Designing a minibinder against YjcQ

The binder covers a patch of YjcQ, a protein from Lactobacillaceae, made of a loop running into a short helix and a pair of strands leading toward another helix. Charged, polar and hydrophobic side chains mingle on this surface.

Target sequence: MNDNDFFVVSYKILSYLKYCYENDKRVDPTILSEGMLSISNNQFLKTLKMLIDQGYIDGVYVKQTLDGMFVLNNRSKAAITMSGLDYLKNDRSMKEAFEQLGPVQKWLPIIK

Starting binder, 63 residues: MRVFSRRFEREFRREYRRIRAIFGGGASPRSIASIAYDYLQDAGYVPDEALTRADLEYLARLV

Predicted starting complex, target first:
Amino acid sequence: MNDNDFFVVSYKILSYLKYCYENDKRVDPTILSEGMLSISNNQFLKTLKMLIDQGYIDGVYVKQTLDGMFVLNNRSKAAITMSGLDYLKNDRSMKEAFEQLGPVQKWLPIIK
Amino acid sequence: MRVFSRRFEREFRREYRRIRAIFGGGASPRSIASIAYDYLQDAGYVPDEALTRADLEYLARLV
Repeated sequence: MNDNDFFVVSYKILSYLKYCYENDKRVDPTILSEGMLSISNNQFLKTLKMLIDQGYIDGVYVKQTLDGMFVLNNRSKAAITMSGLDYLKNDRSMKEAFEQLGPVQKWLPIIK
Repeated sequence: MRVFSRRFEREFRREYRRIRAIFGGGASPRSIASIAYDYLQDAGYVPDEALTRADLEYLARLV
């Protein structure tokens, strides 16, 4: 899968949030960003909004203005939900992304 | 649009520069401003309220 594939980006976001949950860490706003994921701002915000709307992430908000621009709030308060953990564990596309990228410590080496 | 204190604006410029250096020019001014705001809100420099589009545009031009 390409680096900008929806399921690759979703895996990266959710696996990082799972790491934060498991290690009792607040989300680092520089990590939950398009710069760290090497994708466009628009793709990042659209993907994040889709994950929030599906109930996989809470505590963070993405709103779309009338001109199609996205506004992101509460980045450091983003949290993976039980539904998000289940999706990350059981979804075929998440399993494929894990096989390609490895655990979060492998694809995001700045965490230890 | 909210009025930000001089103290907040000073800290915001400092945080914006730090974050911009992390990304090496790979992130938009709006994105960097959003990230900087989140750090400062988390540190207690502003109340816990939603950042509006107008506020974000103002902060992105401040630097």

Every structure and every effect on binding described here comes from a computational model, not from measurement. Each variant makes one replacement in the binder and is compared with the reference, the best design up to that point.

1. Problem: What does R53Y, in the binder's third helix, do? Solution: It is predicted to be beneficial. Arginine lies against target T65 and M69 and forms a salt bridge with D67. Tyrosine gives up the bridge but keeps both other contacts and reaches V71, while binder R30 slips off M69. An aromatic ring probably suits these largely hydrophobic strand residues better. R53Y joins the reference.

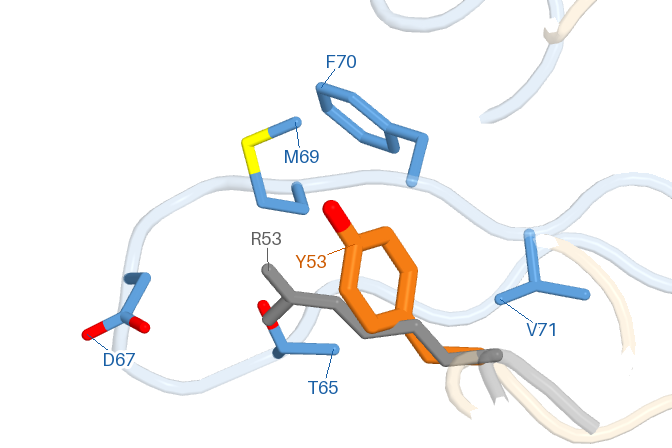
R53Y beside target T65, D67, M69 and V71, with the old side chain gray, the new one orange and target residues blue. Throughout, dashed lines are the polar contacts of just the one model drawn; some don't hold up in repeat predictions, and the text doesn't count them.

2. Problem: How does G26R fare in the loop after the first helix? Solution: The model finds it neutral. Glycine only grazes target E34 and G35, whereas arginine rests on G35 and hydrogen-bonds to its backbone. The added contacts bring no evident gain, and the reference keeps glycine.

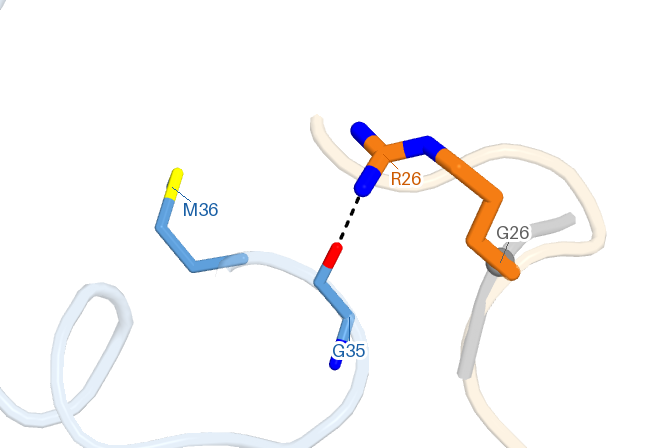
G26R with target G35 and M36.

3. Problem: What follows from D38Q in the second helix? Solution: This variant is much more likely to bind, by the model. Aspartate has a salt bridge with target R75 and a hydrogen bond to N73. Glutamine loses both, but retains the bonds to the backbone of N74 and R75, still lies against P29 and R75, and adds a bond to S76. Around target T30, binder I22 takes over from I19, I35 loses contact, and Y39 trades packing for a backbone bond. The longer, neutral amide seems to fit this polar site better than a charge. D38Q is carried forward.

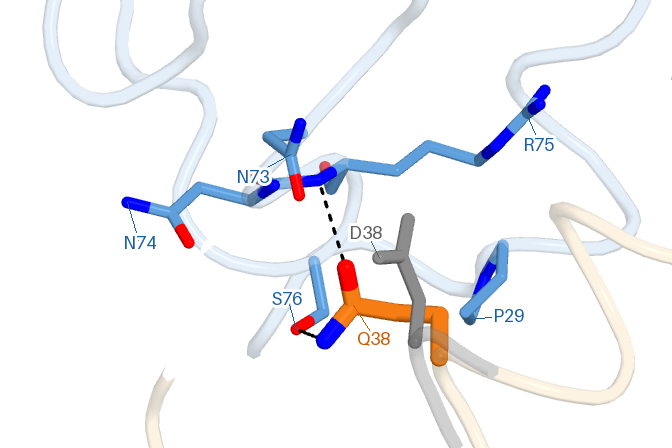
D38Q among target P29, N73, N74, R75 and S76.

4. Problem: One residue along, what is the effect of Y39H? Solution: It is predicted to be strongly deleterious. Tyrosine sits on target P29 and hydrogen-bonds to D28 and to T30, including its backbone. Histidine keeps only the P29 contact, probably because it cannot reach as far as the tyrosine hydroxyl. Y39 stays.

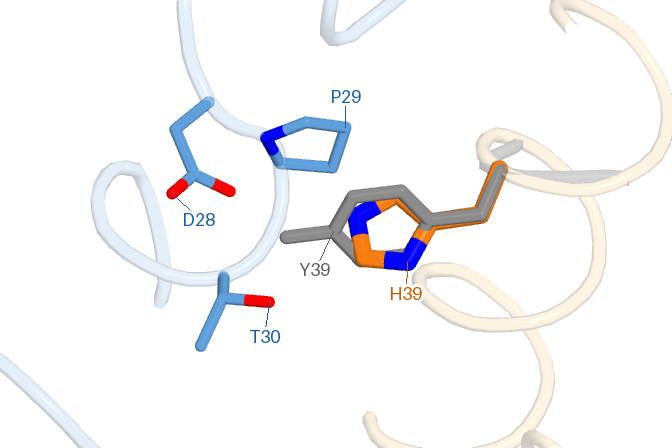
Y39H with target D28, P29 and T30.

5. Problem: How does D48Y perform in the loop after the second helix? Solution: The model makes binding less likely. The aspartate's salt bridge with target K77 gives way to simple packing against that lysine. Although binder Y39 and D42 gain packing elsewhere, the charge pair appears to be worth more, and D48 is retained.

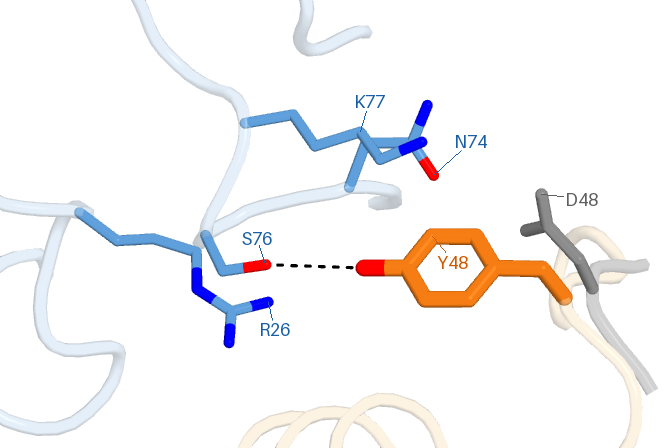
D48Y near target R26, S76 and K77.

6. Problem: Back in the second helix, what comes of Y39R? Solution: The predicted effect is strongly deleterious. Arginine stays on target P29 and forms a salt bridge with D28, but the bonds to T30 disappear. Binder Q38 also loses its hold on target N74, and I35 leaves R75. A charge pair apparently cannot substitute for the tyrosine's hydrogen bonds, so the reference stands.

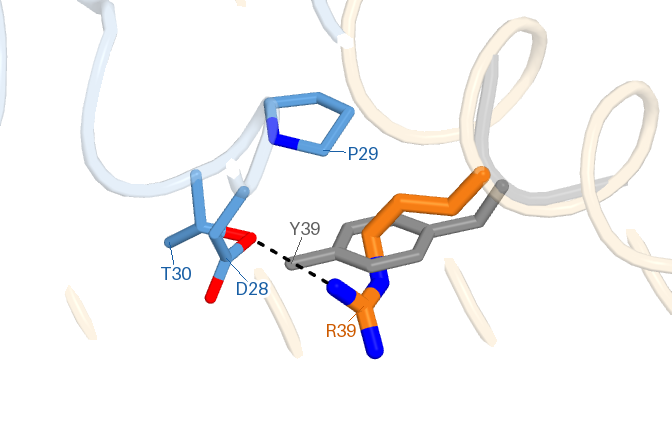
Y39R facing target D28, P29 and T30.

7. Problem: And Y39L at the same position? Solution: By the model, this variant is less likely to bind. Leucine covers target P29 but has no polar group to bond with D28 or T30, and binder I22 loses T30 as well. The contacts do not explain why it costs less than histidine or arginine. Tyrosine remains.

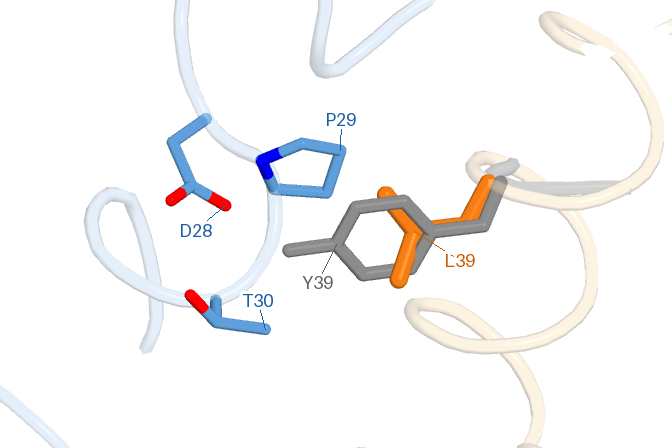
Y39L against target D28, P29 and T30.

8. Problem: What happens with S34D, earlier in the second helix? Solution: It is predicted to be highly deleterious. Serine hydrogen-bonds to target R75, and aspartate might seem a natural partner for that arginine, yet the model can no longer place the binder reliably. The site may lack room for a larger, charged group. Serine is kept.

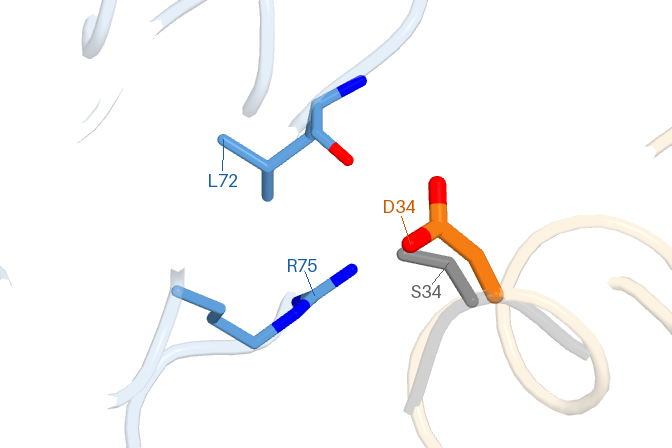
S34D laid onto the reference pose, with target L72 and R75.

9. Problem: Next door, how does I35D turn out? Solution: Binding becomes far less likely in the model. Isoleucine nestles against target P29 and R75, whereas the aspartate variant has no dependable bound arrangement. Putting a charge into a close hydrophobic contact is a plausible cause. I35 stays.

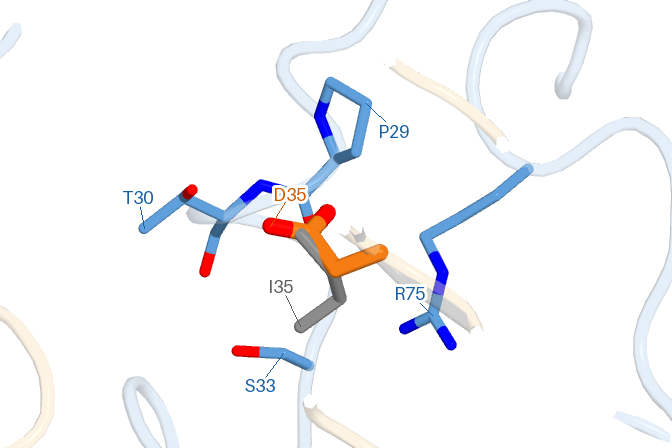
I35D laid onto the reference pose, with target P29, T30, S33 and R75.

10. Problem: What does A27E do in the binder's first loop? Solution: The prediction is strongly deleterious. Alanine only brushes target E34. Glutamate bonds to the backbone of G35 but brings its negative charge close to that of E34. Binder I22 loses target T30, F23 loses M36, and Y39 loses its T30 backbone bond. Repulsion, added bulk or both may be responsible, and alanine is kept.

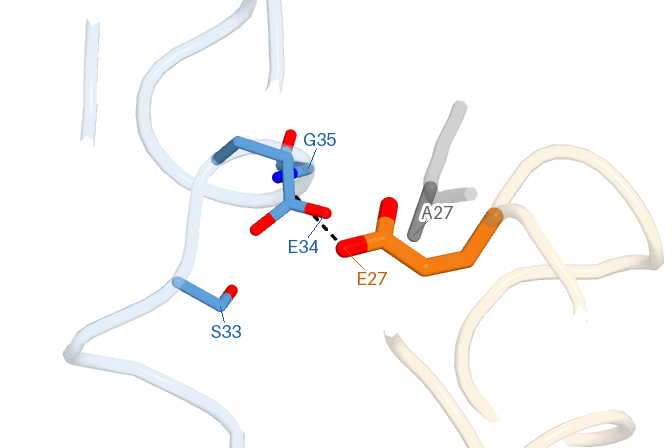
A27E beside target S33, E34 and G35.

11. Problem: How does L51F fare in the loop before the third helix? Solution: It is predicted to be deleterious. Both residues hydrogen-bond to target N73 through their own backbone, and the ring gains no new contact. The contacts leave the decline unexplained. Leucine remains in the reference.

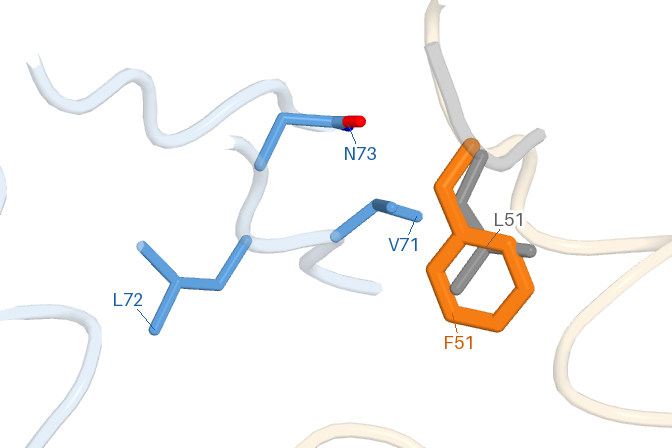
L51F with target V71, L72 and N73.

12. Problem: What results from D42L, late in the second helix? Solution: The variant is much less likely to bind, by the model. Aspartate hydrogen-bonds to target S76, near target R26. Leucine cannot make that bond, and the binder's placement becomes uncertain. This spot probably needs a polar partner, so D42 is retained.

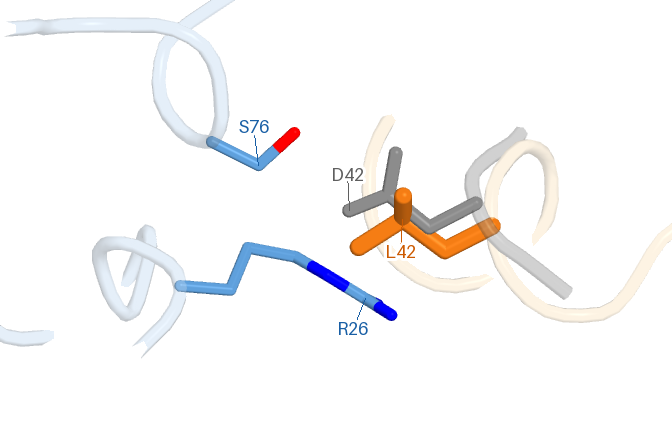
D42L near target R26 and S76.

13. Problem: With Q38 now in the reference, what does the loop replacement G26R do? Solution: This time it is predicted to be beneficial. As before, arginine turns a glancing contact with target G35 into packing and a hydrogen bond to its backbone. These contacts do not account for the different outcome, though Q38 may seat the binder so that they count for more. G26R is carried forward.

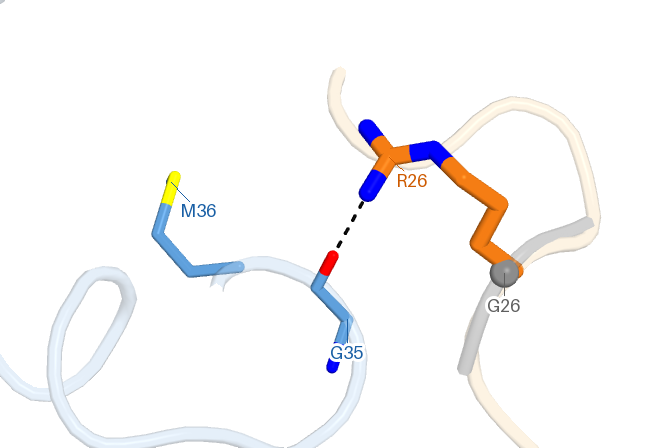
G26R in the design carrying Q38, with target G35 and M36.

14. Problem: In the first helix, what is the effect of F23L? Solution: The model rates it neutral. Phenylalanine spans target T30, G35 and M36, while leucine covers only the first two. A smaller hydrophobic side chain seems sufficient, but without a gain the reference keeps F23.

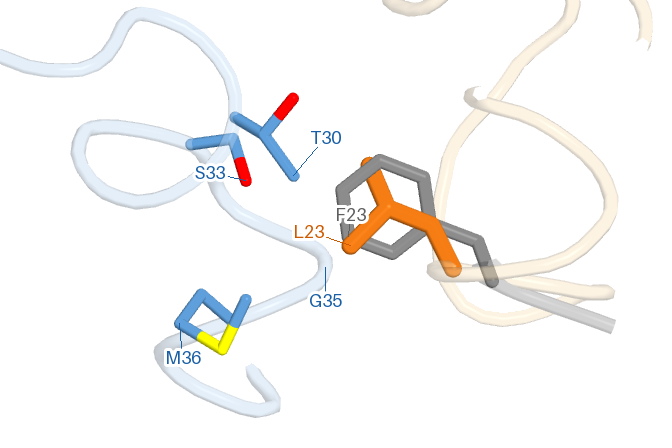
F23L with target T30, G35 and M36.

15. Problem: How does Y39H perform in the second helix of the updated reference? Solution: It is again predicted to be strongly deleterious. Histidine touches target P29 and now manages one hydrogen bond to T30, but lacks the tyrosine's bonds to D28 and the T30 backbone. Binder I35 also leaves target R75, and Q38 no longer packs against S76. Part of the network appears not to be enough, and Y39 stays.

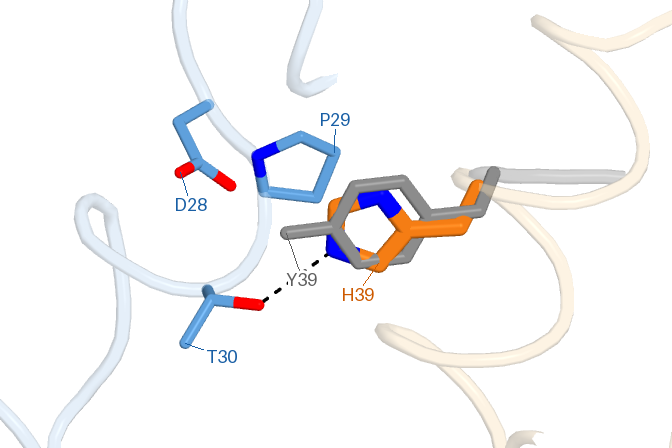
Y39H in the design carrying binder R26, with target D28, P29 and T30.

16. Problem: What comes of R30K near the start of the second helix? Solution: The predicted effect is neutral. Arginine by now scarcely reaches target M69, and lysine has no lasting contact with the target. With little apparently at stake, the reference is unchanged.

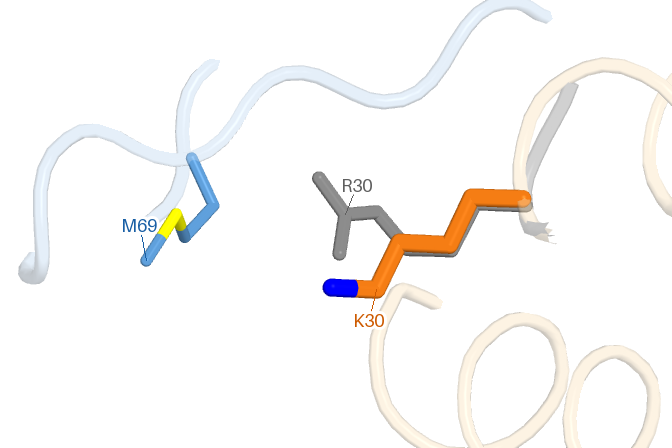
R30K near target M69.

17. Problem: Returning to the first loop, how does A27W turn out? Solution: By the model, binding is far less likely. Tryptophan presses against target E34 and G35, where alanine only skims E34. Binder F23 and R26 lose their packing on G35, and I22 leaves T30. Since uncharged tryptophan and charged glutamate both fare poorly, bulk that displaces neighbors is the likelier shared cause. A27 remains.

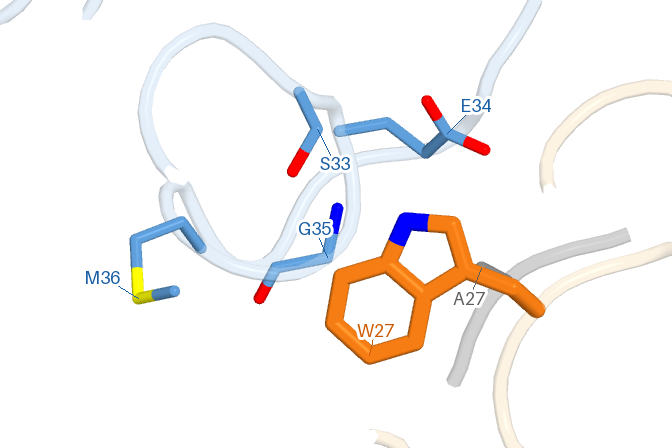
A27W with target S33, E34, G35 and M36.

18. Problem: What does S31H do in the second helix? Solution: It is predicted to be highly deleterious. Serine hydrogen-bonds to target E34, but with histidine the model settles on no trustworthy complex. The ring may be too large for this close approach, and serine is kept.

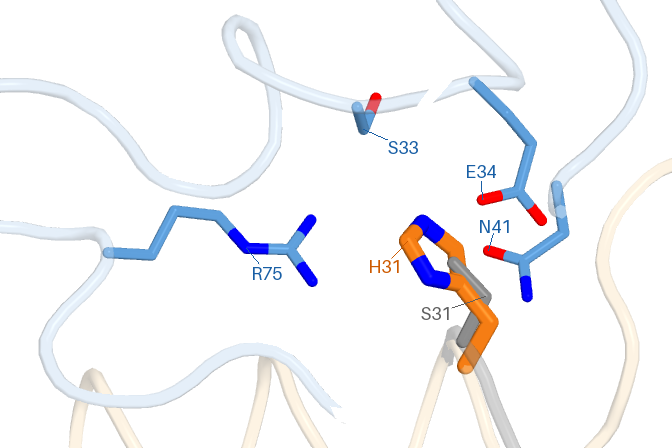
S31H near target S33, E34, N41 and R75.

The best design is variant 13, which combines R53Y, D38Q and G26R. By the model it is far more likely to bind than the starting design, and its interface is predicted with confidence.

Final binder: MRVFSRRFEREFRREYRRIRAIFGGRASPRSIASIAYQYLQDAGYVPDEALTYADLEYLARLV

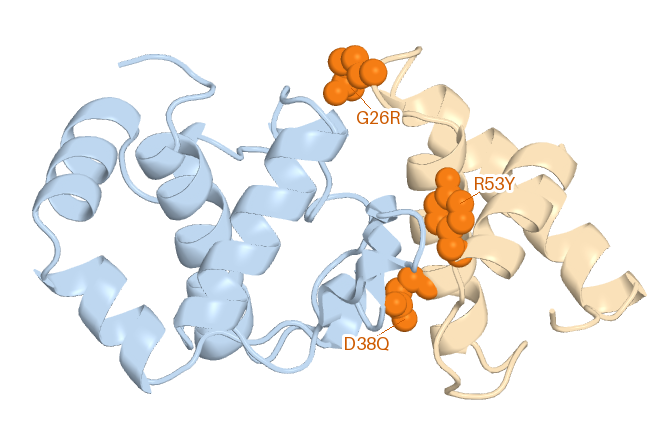
The final complex, with the target pale blue, the binder pale orange and the side chains that differ from the start as orange spheres.

Against this target, the predictions favor an interface centered on the binder's second helix. Position 38 does best with glutamine, bonding to target S76 and the backbone of N74 and R75. Position 39 calls for tyrosine, which covers P29 while bonding to D28 and T30. Small serines at 31 and 34 serve target E34 and R75, and a hydrophobic isoleucine at 35 lies against P29 and R75.

Around this center, the model favors aspartates at 42 and 48, facing target R26 and K77, and tyrosine at 53 over T65, M69 and V71. Arginine at 26 helps at the G35 backbone once Q38 is present. Position 23 accepts phenylalanine or leucine, and position 30 arginine or lysine.

The predictions argue against bulk at 27 and 31, aspartate at 34 and 35, hydrophobic replacements for the aspartates at 42 and 48, phenylalanine at 51, and histidine, arginine or leucine at 39. An extra contact or an opposite charge is no guarantee of a predicted gain, especially when it unsettles the neighboring contacts.